# A minibinder against a YDG domain from Cytophagales

We began with a helical minibinder of 64 residues, modelled against a YDG domain-containing protein from Cytophagales.

Target sequence: MPHFGHVSYYRPGDVLDSRLALSRAGLHRPTRTGVSGSADEGADSIILADQYADDDFREDDLTYSGSGGRDPRSGRQTAHQEMSGRNLYLHKSLENGHPVRVFRRIAVDSGFGYRYEGLYRVVATVYEAGKAGFLVWKFRLVPH

Starting design: SIEEILRKREAGLTPEERASLERFARMSPEEQQEQLARMAEEGASARLMSVFISVYADLYLMRQ

Nothing here was made or tested in a laboratory, so every structure and binding effect is a prediction.

The binder's fourth helix supplied much of the interface. Its Ile53 lay against the target's Met83, His91 and Trp137, its Ser54 hydrogen-bonded to the target's His91 and Glu95, and its far end reached the target's Leu88, Ala39 and Asp40. The third helix covered the target's Glu82, Met83, Tyr127 and Leu135, while the first offered a salt bridge from Arg9 to the target's Glu95.

A script chose the mutations, always in the binder. Each mutant was built from and compared with the best design so far, which I'll call the template.

## The flanking first and third helices

We started with tyrosine in place of Arg9, valine in place of Leu36 and aspartate in place of Glu41. The combination seemed to hurt predicted binding badly, and no reliable complex emerged. Arg9 had paired with the target's Glu95, Leu36 had grazed its Tyr127, and Glu41 had rested on its Leu135. Lost charge or shortened reach might have mattered, but we could not separate them.

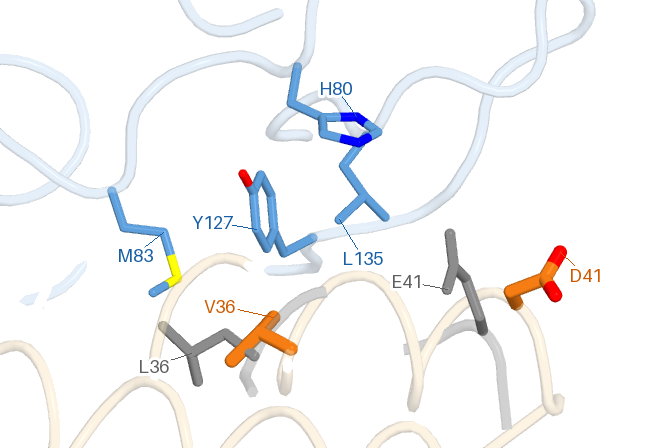
Valine in place of Leu36 and aspartate in place of Glu41 near the target's His80, Met83, Tyr127 and Leu135, with old side chains gray, new ones orange and target residues blue. Only one of the repeated predictions is pictured each time, with dashes for its possible hydrogen bonds; the discussion ignores those that don't recur across predictions.

With lysine in place of Ala37, threonine in place of Ile53 and aspartate in place of Leu61, predicted recognition was far poorer than the template's. The mutant found no dependable position. Leu61 had packed against the target's Ala39 and Asp40, so an aspartate there might have met repulsion, though either companion could have contributed.

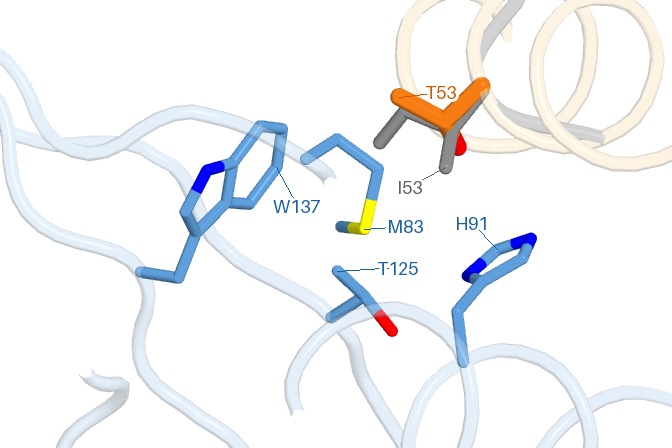
Threonine in place of Ile53, overlaid on the template's pose, with the target's Met83, His91, Thr125 and Trp137.

Phenylalanine in place of Arg9 was worth a look, because it hardly moved predicted binding. The ring made no lasting contact, so the bridge to the target's Glu95 vanished, as did the hydrogen bond from the binder's Gln33 to the target's Tyr127. Meanwhile the binder's Asp58 paired with the target's Lys92, and Arg9's positive charge no longer sat near that lysine. Perhaps gains and losses cancelled. We kept the starting template.

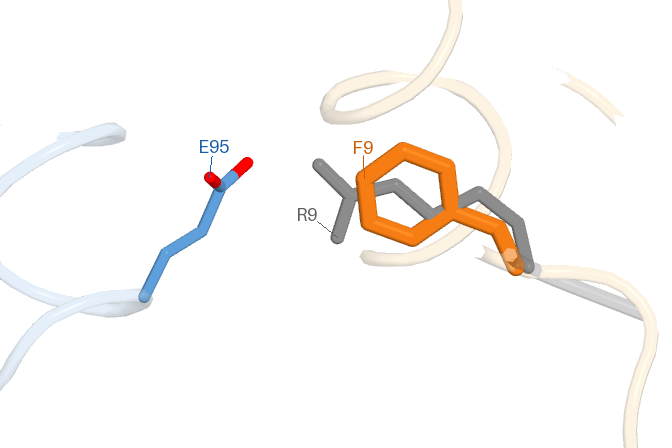
Phenylalanine in place of Arg9, with the target's Glu95.

## Along the fourth helix, facing the target's loops

Histidine in place of Tyr56 seemed to do great harm to predicted binding, leaving no trustworthy complex. The tyrosine had leaned on the target's Met83. A smaller, more polar ring probably covered that greasy side chain less well.

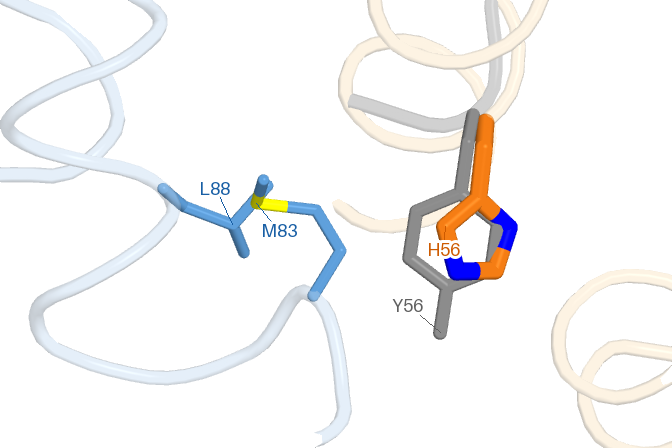
Histidine in place of Tyr56, overlaid on the template's pose, with the target's Met83 and Leu88.

In the mutant with aspartate in place of Glu41 and valine in place of Leu61, modelled recognition fell far below the template's, and the placement became uncertain. Both mutations shortened contacting side chains, one at the target's Leu135 and the other at its Ala39 and Asp40. Aspartate at 41 had now appeared in two poor mutants, though never alone.

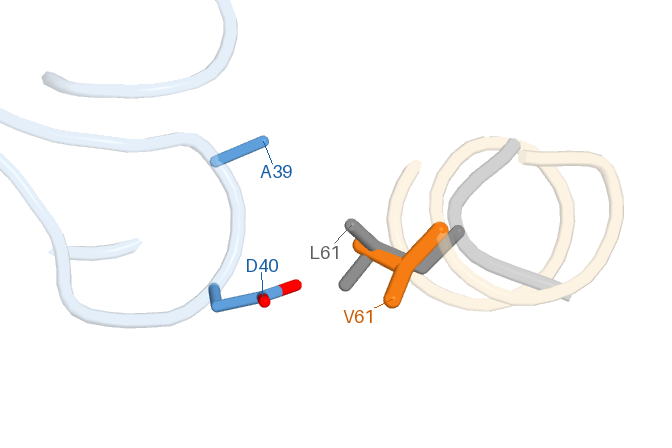
Valine in place of Leu61, with the target's Ala39 and Asp40.

Glycine in place of Gln33, with tryptophan in place of both Ala37 and Tyr56, deserved a look because it severely impaired predicted binding. No convincing arrangement remained. Gln33 had packed on the target's Glu82 and hydrogen-bonded to its Tyr127 and Met83 backbone. Glycine could do none of that and tends to loosen helices, while the two large rings may have crowded the interface.

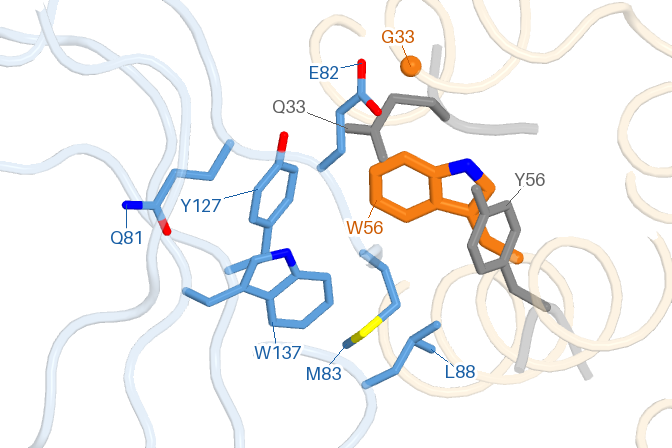
Tryptophan in place of Tyr56 and glycine in place of Gln33, with the target's Glu82, Met83, Leu88, Tyr127 and Trp137.

## Around the target's Tyr127 and Trp137

Glutamine in place of Ile53 appeared to hurt predicted binding greatly, and the binder had no settled position. Isoleucine had sat among the target's Met83, His91 and Trp137. A long side chain ending in a polar amide presumably fitted that largely nonpolar site poorly.

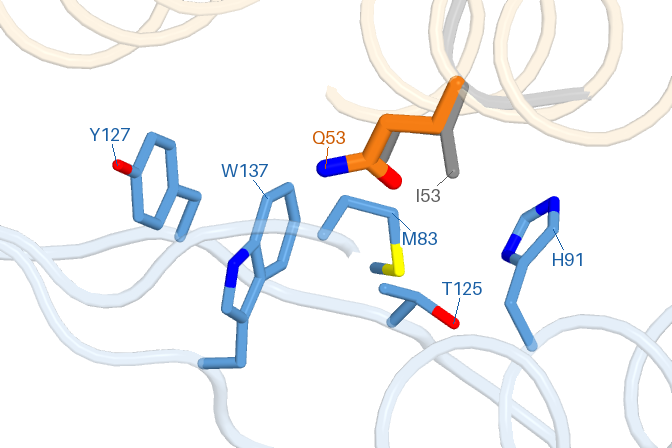
Glutamine in place of Ile53, overlaid on the template's pose, with the target's Met83, His91, Tyr127 and Trp137.

With tyrosine in place of Met49, predicted recognition was much weaker than in the template, again without a credible complex. Methionine had lain against the target's Tyr127. Its flexible chain could adapt to that surface, whereas a broad, rigid ring may not have had room.

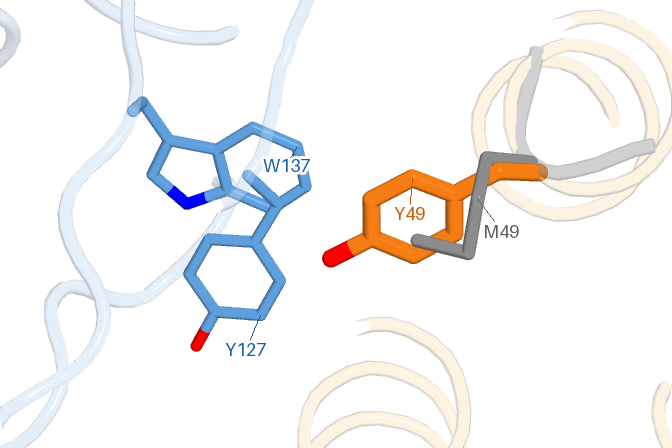
Tyrosine in place of Met49, overlaid on the template's pose, with the target's Tyr127 and Trp137.

Arginine in place of Gln33 and histidine in place of Ala40 merited attention, because together they sharply reduced computed binding. The model could not place this mutant with any assurance. Arginine may have disturbed the glutamine's hydrogen bonds, or histidine may have been too big where alanine had nestled against the target's Tyr127 and Leu135.

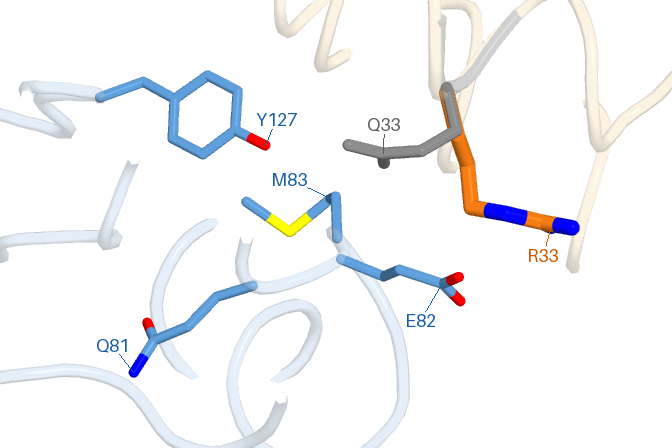
Arginine in place of Gln33, overlaid on the template's pose, with the target's Gln81, Glu82, Met83 and Tyr127.

Glutamate in place of Ala37 seemed to hurt, with a plain drop in predicted binding. Alanine had only brushed the target's His80, Tyr127 and Leu135, and glutamate packed against them all. Extra contact was not enough, perhaps because it shielded a charge from water without supplying a salt bridge.

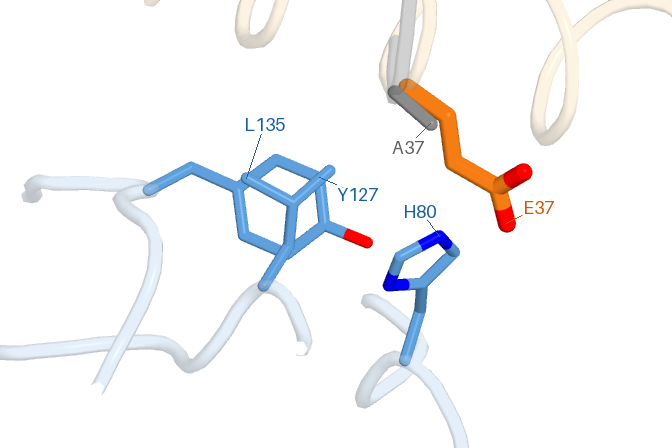
Glutamate in place of Ala37, with the target's His80, Tyr127 and Leu135.

## The middle of the fourth helix

With threonine alone in place of Ile53, predicted recognition was greatly improved, and this mutant became the template. Threonine kept contact with the target's Met83 and His91 but let go of its Trp137. The binder's Gln33 gained packing on the target's Met83 and lost its hydrogen bond to that chain's Tyr127. These contacts hardly explained so large a gain, though a shorter branched residue may have let the helix seat better. The same threonine had appeared in a poor triple mutant, which now cast suspicion on its companions there.

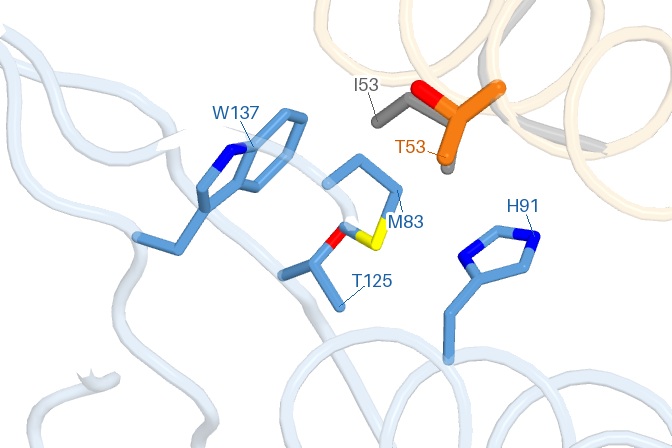
Threonine in place of Ile53, with the target's Met83, His91, Thr125 and Trp137.

Serine in place of Thr53, histidine in place of Ala57 and isoleucine in place of Leu61 were instructive, because together they strongly impaired predicted binding. No reliable complex was found. Serine lacked the methyl group that threonine could offer the target's Met83 and His91, and histidine added bulk where alanine had skimmed its Leu88 and His91. No single mutation could be blamed.

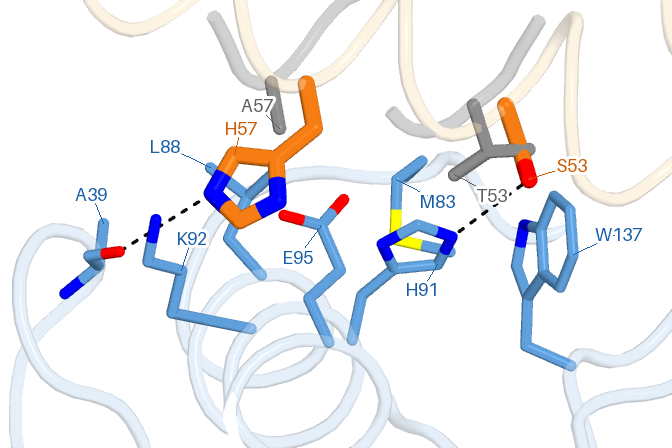
Histidine in place of Ala57 and serine in place of Thr53, with the target's Met83, Leu88, His91, Lys92 and Trp137.

Valine in place of each of Thr53, Ala57 and Leu61 seemed to help, plainly raising predicted binding, and we carried all three forward. Val53 retained the target's Met83 and His91 and reached its Trp137. Val57 packed properly against the target's Leu88 and His91, while Val61 preserved the leucine's contacts. The binder's Leu36 also met the target's Trp137, and its Ser54 added a backbone hydrogen bond with the target's His91 and packing on its Glu95. Compact nonpolar groups apparently suited this face, although the credit belonged to the set.

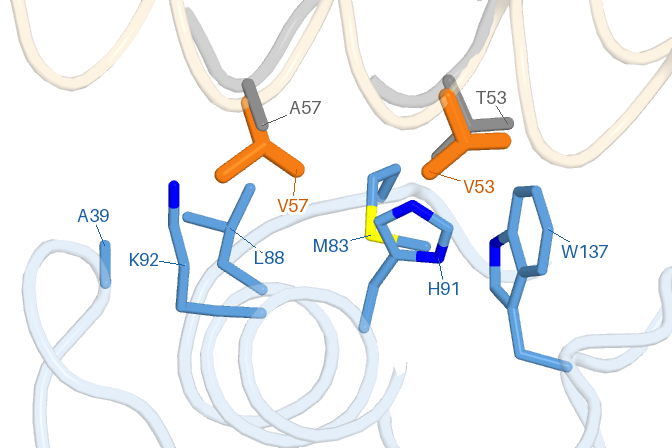
Valine in place of Thr53 and Ala57, with the target's Met83, Leu88, His91, Lys92 and Trp137.

## The charged and polar rim

With phenylalanine in place of Arg9 and glutamate in place of Ala46, modelled recognition was better than the template's, and both mutations were kept. Alanine had made no steady contact, but Glu46 packed on the target's Val126 and formed a salt bridge with its Arg140. Phe9 rested on the target's Glu95 where arginine had paired with it. The binder's Ser54 lost its hydrogen bond to that glutamate, and its Lys8 came near the target's like-charged Lys92. The new bridge was a plausible source of the gain, since Phe9 had been neutral earlier, but Glu46 was never tried alone.

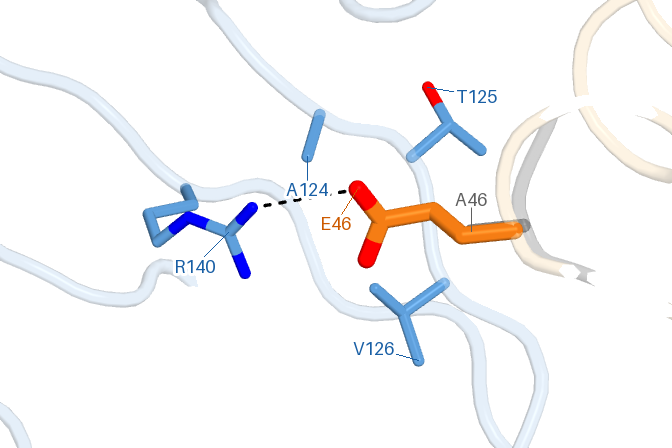
Glutamate in place of Ala46, with the target's Ala124, Thr125, Val126 and Arg140.

Leucine in place of Glu41, proline in place of Glu46 and phenylalanine in place of Ser50 were worth examining, because they cut predicted binding drastically. The binder's position became doubtful. Proline removed the partner for the target's Arg140 and could have distorted the helix. Phenylalanine put a large ring where serine had just reached the target's His91 and Leu94. Leucine's share was unknown.

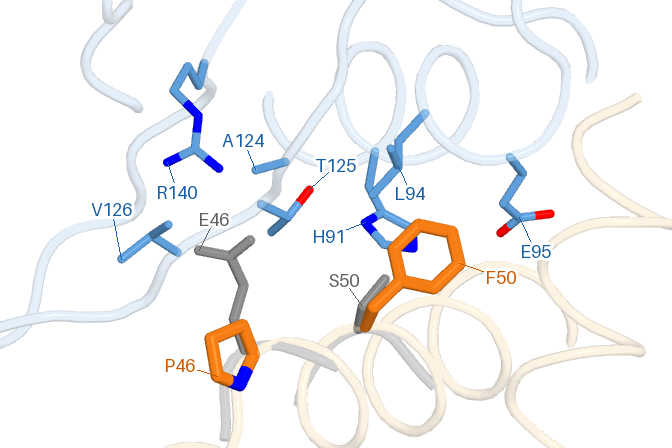
Proline in place of Glu46 and phenylalanine in place of Ser50, overlaid on the template's pose, with the target's His91, Leu94, Val126 and Arg140.

Valine in place of Asp58 seemed to hurt predicted binding heavily. In this template, aspartate had formed a salt bridge with the target's Lys92, which valine only grazed. The binder's Val57 also lost its packing on the target's Met83 and Leu88. The bridge probably helped seat this stretch of helix, outweighing any repulsion from the target's nearby Glu95.

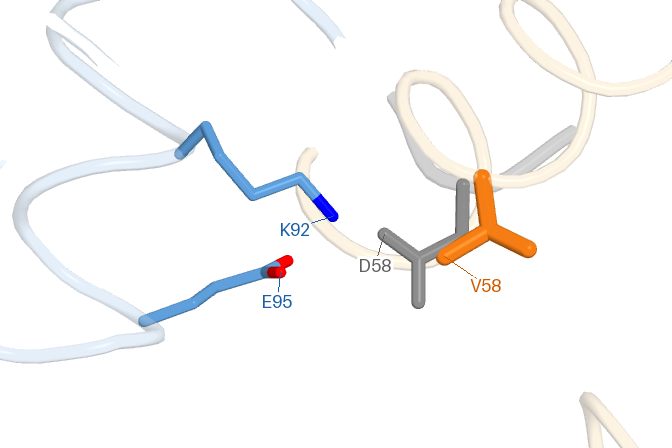
Valine in place of Asp58, with the target's Lys92 and Glu95.

With lysine in place of Ala37 and glutamine in place of Ser54, predicted recognition was far below the template's. Lys37 packed on the target's His80 and Leu135. Gln54 touched the target's His91 and Glu95 but lacked serine's hydrogen bonds to the histidine. The binder's Glu46 lost its salt bridge and its Phe9 lost contact. A new bridge from its Lys8 to the target's Glu95, and packing of its Met49 on the target's Tyr127, did not compensate. The longer side chains may have shifted the binder.

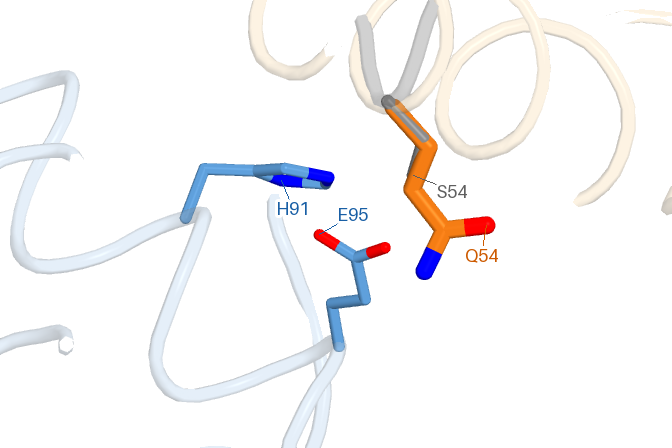
Glutamine in place of Ser54, with the target's His91 and Glu95.

## What the target asks of a binder

The best design carried phenylalanine in place of Arg9, glutamate in place of Ala46, and valine in place of Ile53, Ala57 and Leu61. It had a confidently modelled interface and was predicted to bind far better than the start.

Final design: SIEEILRKFEAGLTPEERASLERFARMSPEEQQEQLARMAEEGASERLMSVFVSVYVDLYVMRQ

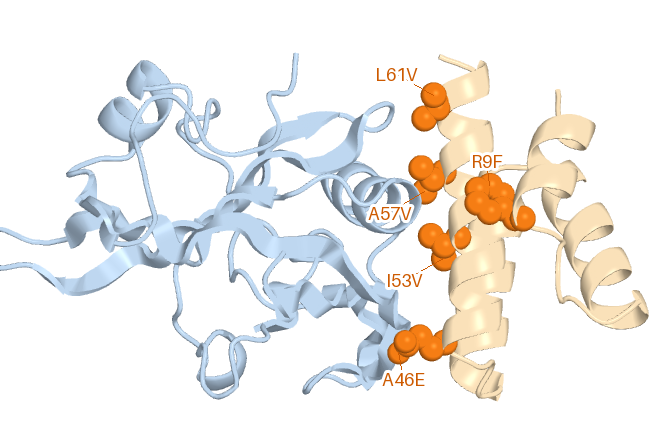
The whole final complex, with the target pale blue, the binder pale orange and side chains that differ from the start as orange spheres.

The predictions favored compact side chains at binder positions 53 and 57, facing the target's Met83, Leu88, His91 and Trp137. Threonine or valine suited 53, and valine served at 57 and 61. Around that core, they favored keeping the binder's Tyr56 against the target's Met83 and its small Ser54 hydrogen-bonded to the target's His91. At the rim, they favored acids at binder positions 58 and, less certainly, 46, opposite the target's Lys92 and Arg140. The binder's Gln33, Ala37, Ala40 and Glu41 were best left alone, though that evidence came mostly from combined mutations.

The clearest things to avoid, according to the predictions, were glutamate at binder position 37, tyrosine at 49, glutamine at 53, histidine at 56 and valine at 58.